Client: How can a small binder satisfy both the greasy side chains and the polar backbone of a site on dephospho-CoA kinase from a Marinimicrobia bacterium?

The target sequence is: MLRVALTGGIGTGKSTASKILNELGAFIFDADKEAKNILKNNETVQSELIAEFGTDIMSGDEKIDNNKLARIAFQDQDHQLRLNSIIHPYVFQEIDEIFDDVLEKGTNDIFVVDAALYL

The starting minibinder is: PSLARQWMEQARIIGALGMDKNSPEFKKAMKKLLNLKEQVEEEAEKRGLVVIPAPGGKLLVMDKRLMTEKDKKIAEKIRKRMDEALEEEAQ

Structure prediction before any mutation:
Amino acid sequence: MLRVALTGGIGTGKSTASKILNELGAFIFDADKEAKNILKNNETVQSELIAEFGTDIMSGDEKIDNNKLARIAFQDQDHQLRLNSIIHPYVFQEIDEIFDDVLEKGTNDIFVVDAALYL
Amino acid sequence: PSLARQWMEQARIIGALGMDKNSPEFKKAMKKLLNLKEQVEEEAEKRGLVVIPAPGGKLLVMDKRLMTEKDKKIAEKIRKRMDEALEEEAQ
């Protein structure tokens, strides 16, 4: 199964490139959506982020506040690299798992990783 | 900056020029984008990559070491479709 990274471009949302890939029968993995799911649901990642950035990224309900995390992580390149080093391994693991699942099902000849923001 | 970064920046400039496709500025910017496309594709081959420039300043990237002969045929079909879409974007 052909593995394709779709990167670059302006802004977010459906692109002409992703529409063409869909017409060709591609499975499209939304890596930005998966990064958000990891931030919300993965306790190990949450613990690593709190250890890295402190409790200032937390909301009042003991969860990570994505807006607070974004303000701290995107203030400079060093903070962005630190955020990405924590999140990327888990996103890449999920990509590999979904790739293997789609390959086993045999439903698609093209697998696309679509990443605008986090990769 | 890398050729891939130059491609993406040129696409951003074209987006900032708006929709006046008849202006000399737009035509010049598109000509530069198409020249970068050729350079990106040539550089990718040297690095063992398949890179396909796509509409909206997007790039498709594939590792040649992981591609079967079937995958290579599919990649060429994708390239033809992306080249057609890039030509439509330039008009």

Consultant: Initially, its second strand hydrogen-bonds to the backbone of target Ala5, Thr7 and Gly9, while its third helix covers target Leu2, Ile20, Leu21 and Ile110. All structures and outcomes here are predicted rather than measured. Each mutant is compared with the parent sequence, the best design so far, which only an improvement replaces.

Client: Does G57D weaken or strengthen the grip?

Consultant: Neither, the predicted grip is essentially unchanged. Aspartate keeps glycine's backbone hydrogen bond to target Gly9, a bond that needs no side chain.

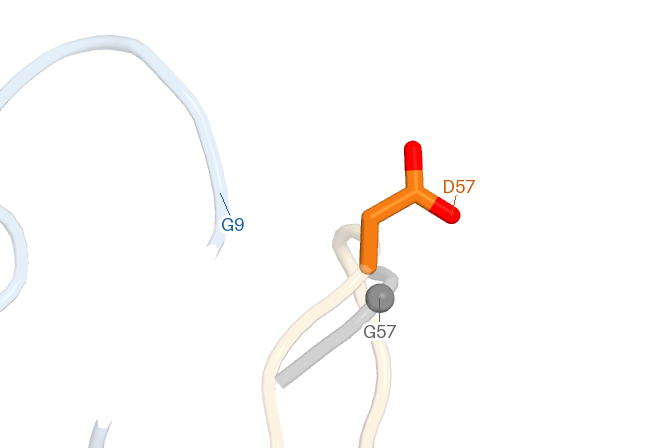
G57D beside target Gly9, with old side chains in gray, new ones in orange and target residues in blue. These views use one predicted model apiece and draw its polar contacts as dashes; a bond that most other predictions lack is treated as absent in the text.

Client: Is the binder worse after G56D/L59V?

Consultant: No, it should bind about the same. Binder Asp56 adds hydrogen bonds to target Thr16, and Val59 keeps the backbone bond to target Thr7 while also resting against it. These additions bring no evident benefit.

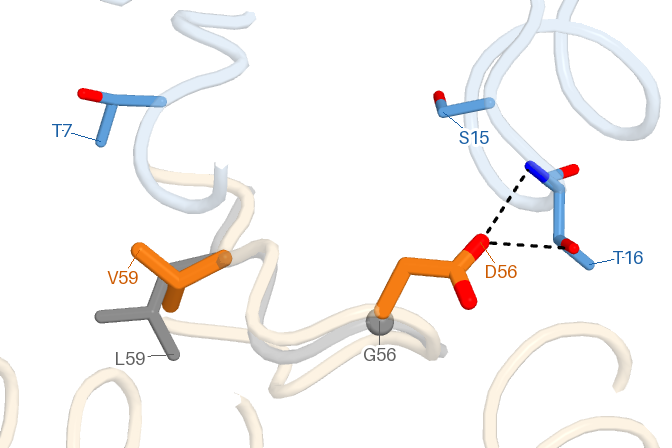
G56D/L59V with target Thr7, Ser15 and Thr16.

Client: Does the G56T mutant bind less well?

Consultant: No, just as well in the prediction. The loop glycine only grazes target Gly9 and Ile10; threonine gains a backbone hydrogen bond to Ile10, perhaps merely replacing one to water.

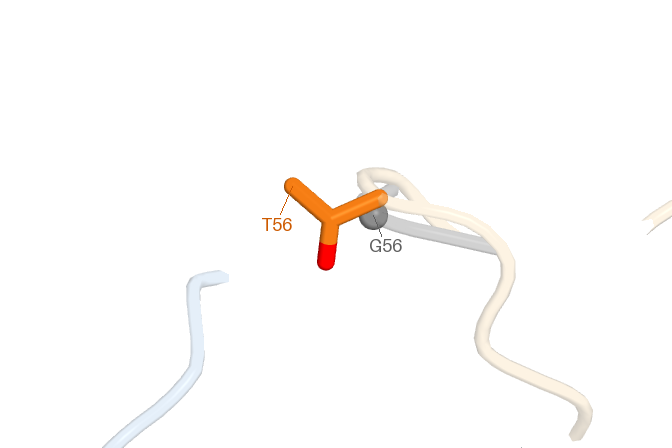
G56T, with no target residue close enough to draw.

Client: Can I order I78V/A85V without losing binding?

Consultant: Yes, binding is expected to hold steady. In the binder's third helix, position 78 trades target Leu21 and Ile110 for Leu24, while Val85 reaches target Ile20 better than alanine. Gains and losses may cancel.

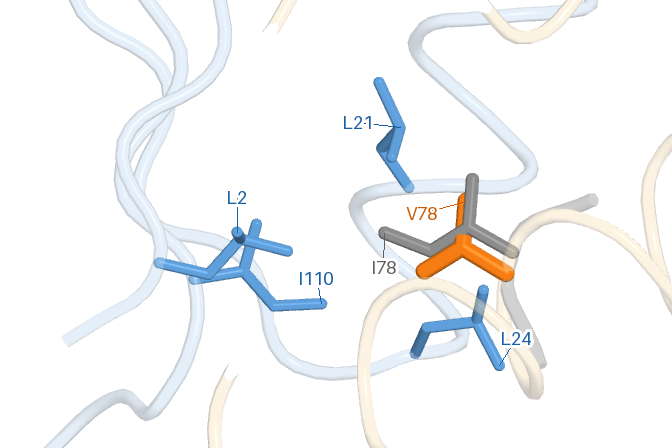
I78V with target Leu2, Leu21, Leu24 and Ile110.

Client: Where does R12I/E43N land relative to the parent sequence?

Consultant: Above it in predicted binding, so both mutations carry forward. The pose shifts: binder Arg12 lies against target Ile10, whereas Ile12 nestles among target Ala31, His88, Phe92 and Ala115. That largely nonpolar pocket plausibly suits a hydrocarbon better than a charge. Binder position 43 has no lasting contact either way, though its contribution cannot be separated.

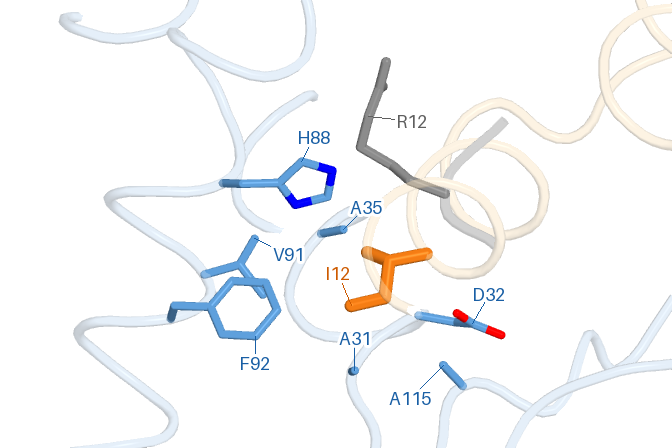
R12I, with the old binder overlaid on the new pose, near target Ala31, His88, Phe92 and Ala115.

Client: Does W7L weaken or strengthen the grip?

Consultant: It strengthens the predicted grip and joins the parent sequence. Both side chains touch target Thr7, but now binder Met8 reaches it too, binder Gln10 hydrogen-bonds to target Gln80, and binder Leu17 meets target Phe74. Shedding the bulky ring may let the first helix settle better.

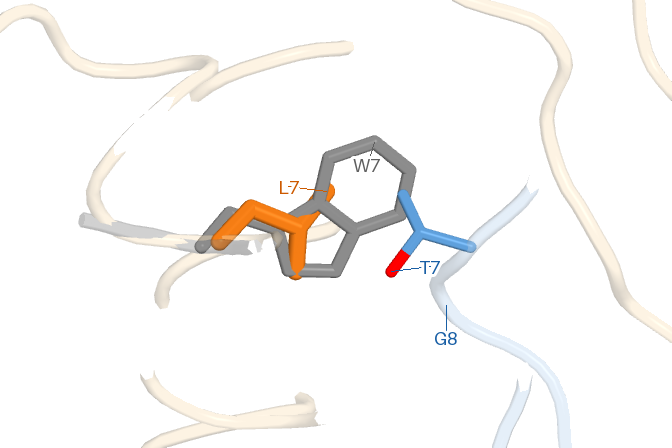
W7L with target Thr7 and Gly8.

Client: Is the binder worse after I12F/V61I?

Consultant: Yes, it is predicted to bind worse. Binder Phe12 adds target Val91 to the pocket contacts, but binder Met8 and Glu9 lose target Phe92, and the backbone hydrogen bond between Glu9 and target His88 disappears. Binder Ile61 retains its bond to target Ala5. Crowding by the ring is plausible, though this pair cannot establish it.

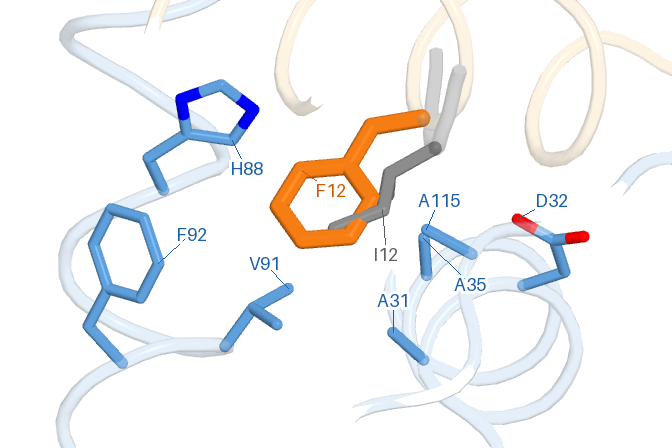
I12F with target Ala31, His88, Val91, Phe92 and Ala115.

Client: Does G15K/E25Y/G57T bind less well?

Consultant: Yes, far less well by prediction. Binder Lys15 gains a salt bridge to target Asp32, Tyr25 loses target Ala70, and Thr57 hydrogen-bonds to target Gly8. Meanwhile binder Met8 loses target Ala5 and Thr7, and Ile12 loses target His88. Lysine may wedge the first helix outward, but any of the mutations could contribute.

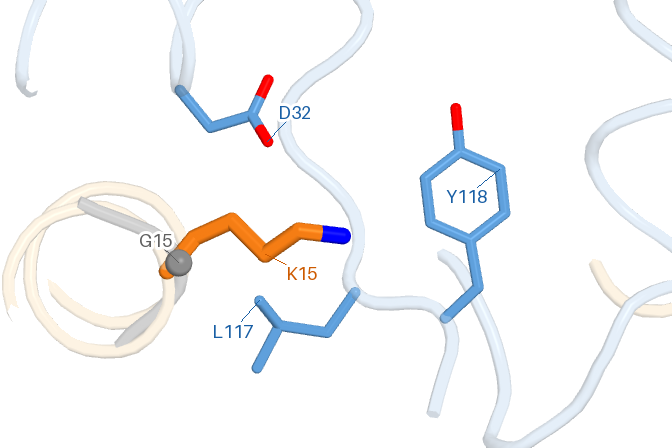
G15K with target Asp32, Leu117 and Tyr118.

Client: Can I order N35D without losing binding?

Consultant: Yes, predicted binding holds steady. Neither residue at this second-helix position keeps contact with the target, which probably explains why the added charge is tolerated.

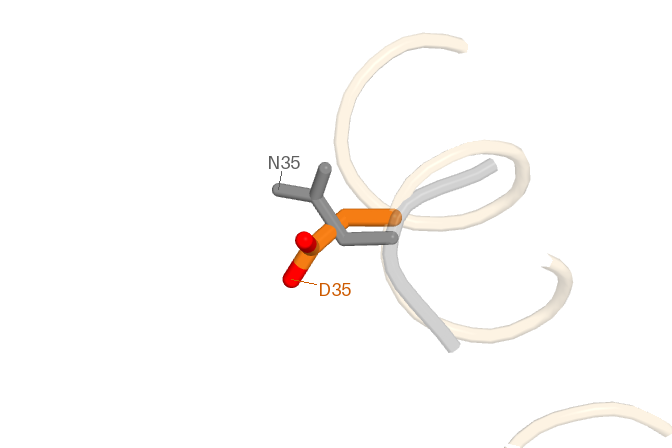
N35D, with no target residue near enough to show.

Client: Where does E25S land relative to the parent sequence?

Consultant: On par, as modelled. Binder Glu25 leans on target Ala70, Arg71 and Phe74, which the shorter serine hardly reaches. Those contacts therefore seem dispensable.

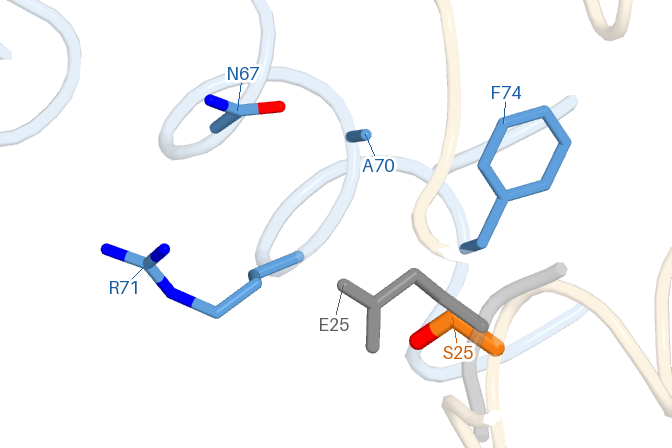
E25S with target Asn67, Ala70, Arg71 and Phe74.

Client: Does I12F alone weaken or strengthen the grip?

Consultant: It weakens the computed grip. The ring keeps target Ala31 but exchanges His88, Phe92 and Ala115 for Ala35, Ile87 and Val91. Binder Glu9 again loses its bond to target His88. This mutation suffices to do harm, probably because a broad, rigid ring fits the pocket poorly.

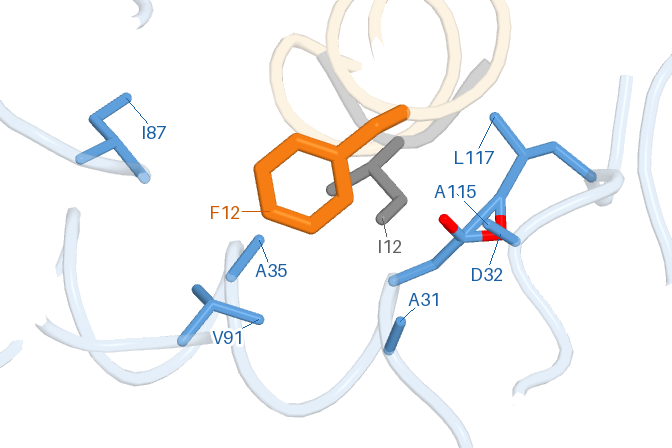
I12F with target Ala31, Ala35, Ile87 and Val91.

Client: Is the binder worse after R5L/I13V/E25R?

Consultant: Yes, predicted binding is worse. Binder Leu5 still touches target Phe92, but shortening Ile13 gives up target Leu83, Ile87 and His88, leaving Phe74. Binder Arg25 retains only target Arg71, a like charge. Lost packing and repulsion are both plausible causes.

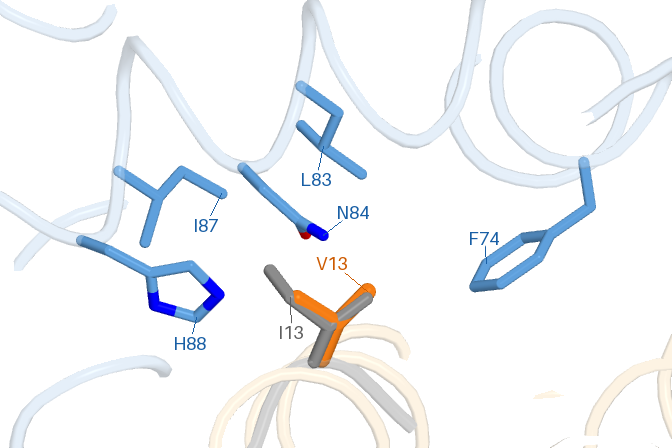
I13V with target Phe74, Leu83, Ile87 and His88.

Client: Does the I13M/L17G mutant bind less well?

Consultant: Yes, less well in the prediction. Binder Met13 trades target Ile87 and His88 for the polar Gln80 and Asn84. Binder Gly17 surrenders leucine's hold on target Asn66, Leu69, Ala70 and Phe74, and may also loosen the helix. Either mutation could be responsible.

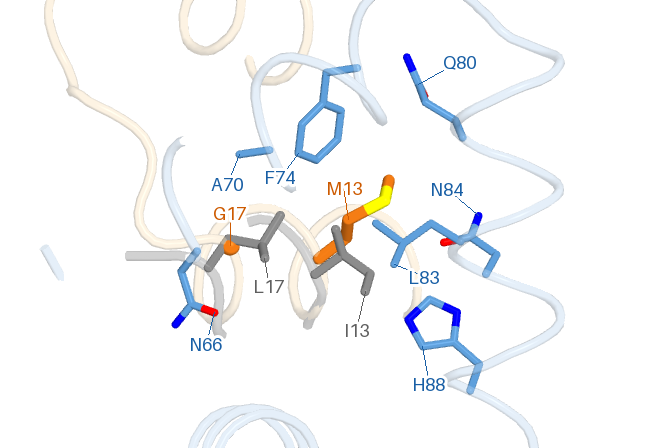
I13M/L17G with target Asn66, Ala70, Phe74, Gln80, Leu83 and Asn84.

Client: Can I order I12L without losing binding?

Consultant: Yes, binding is expected to hold. Leucine keeps target Ala31, Phe92 and Ala115, swapping His88 for Asp32. The pocket apparently accepts either aliphatic shape at this size more readily than phenylalanine.

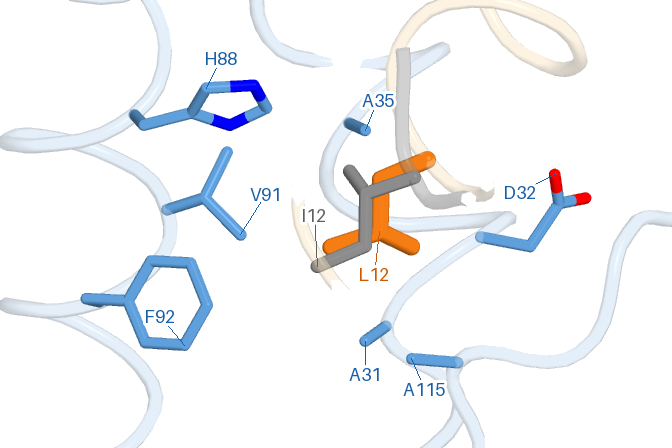
I12L with target Ala31, Asp32, His88, Phe92 and Ala115.

Client: Where does R5Q/L33D land?

Consultant: Below the parent sequence in predicted binding. Binder Gln5 still meets target Phe92, while Asp33 loses leucine's faint touch on target Leu117. Elsewhere, binder Gln10, Ile12 and Ile13 lose target Gln80, Phe92 and Leu83, respectively. The mutated residues' own contacts explain little; aspartate might disturb the binder's helical packing.

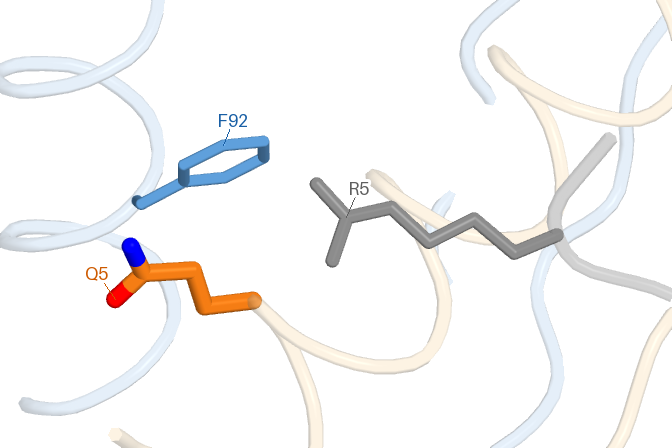
R5Q near target Phe92, with the old binder overlaid on the new pose.

Client: Does L7M weaken or strengthen the grip?

Consultant: Neither, the modelled grip is much the same. Methionine rests on target Thr7 as leucine does. Binder Met8 loses target Thr7 and Ala115, but binder Ala11 picks up the latter, perhaps compensating.

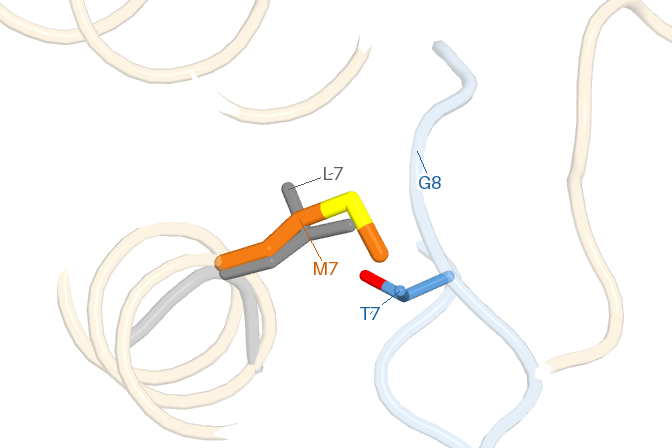
L7M with target Thr7 and Gly8.

Client: Is the binder worse after K21E/A29G/K58L?

Consultant: No, it is predicted to bind better, and this becomes the parent sequence. Binder Leu58 loses target Ser15 but keeps Leu6, Gly9 and Ala116, possibly sparing the cost of burying lysine's charge. Binder Glu21 still touches target Leu119, and Gly29 largely releases target Phe74, which binder Ile14 now meets. Binder Lys37 also gains a hydrogen bond to target Gly8. No single mutation can take the credit.

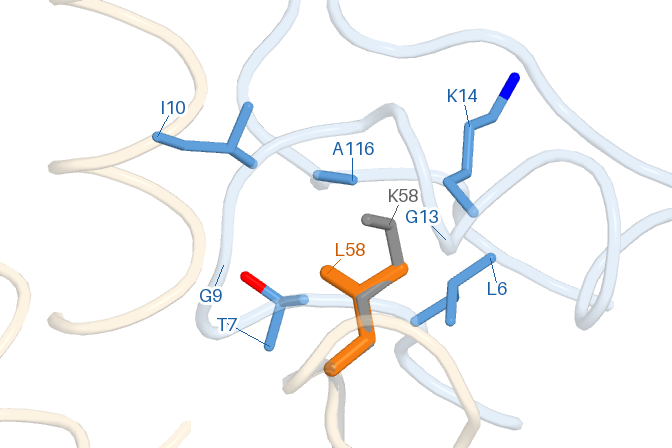
K58L with target Leu6, Thr7, Gly9 and Ala116.

Client: Does the L17K mutant bind less well?

Consultant: Yes, far less well by prediction. Leucine fits against target Asn66, Leu69 and Ala70, whereas lysine only brushes target Lys36 and Asn66. Binder Ile12 also loses target His88 and Phe92. This suggests that a nonpolar anchor here helps seat the whole first helix.

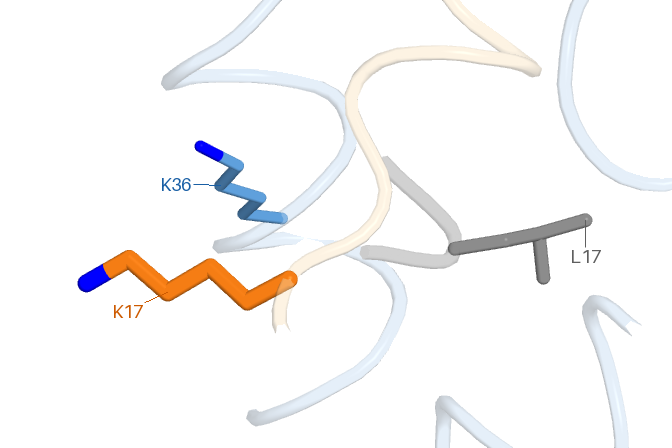
L17K near target Lys36, with the old binder overlaid on the new pose.

Client: Can I order G15L/L59H without losing binding?

Consultant: No, predicted binding drops. Binder Leu15 presses against target Asp32, Ala115, Ala116 and Leu117, where glycine makes little contact, and His59 preserves the backbone bond to target Thr7. However, binder Leu7 loses target Gly8, and Met8 loses target Thr7 and Ala115. As with lysine, bulk at position 15 may displace the helix, though neither mutation appears alone.

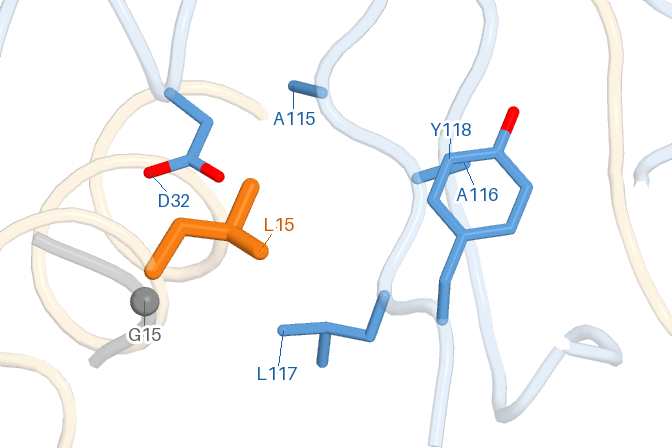
G15L with target Asp32, Ala115, Ala116, Leu117 and Tyr118.

Client: Which design is best overall?

Consultant: The one carrying W7L/R12I/K21E/A29G/E43N/K58L, predicted to bind far better than the start, with a confidently modelled interface.

Its sequence is: PSLARQLMEQAIIIGALGMDENSPEFKKGMKKLLNLKEQVEENAEKRGLVVIPAPGGLLLVMDKRLMTEKDKKIAEKIRKRMDEALEEEAQ

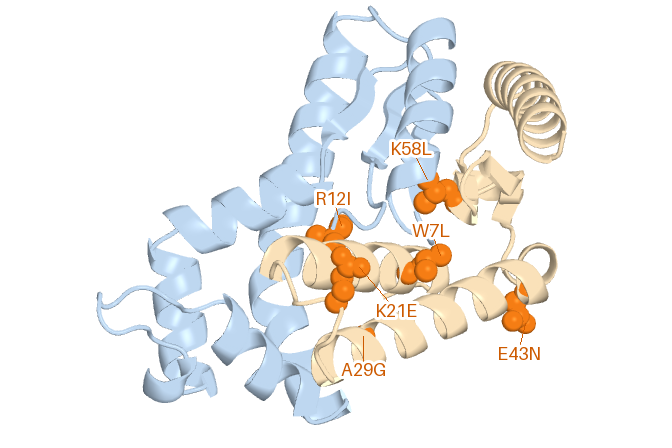
The final complex, with the target pale blue, the binder pale orange and side chains that differ from the start as orange spheres.

Client: What does this target want from a binder?

Consultant: The predictions favor a first helix with moderately sized nonpolar side chains: isoleucine or leucine at binder position 12 for the pocket around target Phe92, leucine at 17 against target Leu69 and Ala70, and leucine or methionine at 7. Binder Ile13, Gly15 and Leu58 also look preferable, although that evidence comes from combined mutations.

The modelled interface also rests on backbone pairing from binder Leu59 and Val61 to target Thr7 and Ala5, and on binder Ile74, Ile78 and Met82 covering the patch around target Leu21 and Ile110. Binder positions 25, 35, 56 and 57 tolerate some change, and extra hydrogen bonds at 56 bring no predicted gain.

The predictions argue against tryptophan at 7, phenylalanine at 12 and especially lysine at 17, and more tentatively against bulk at 15. They favor keeping the first helix seated over adding contacts at its expense.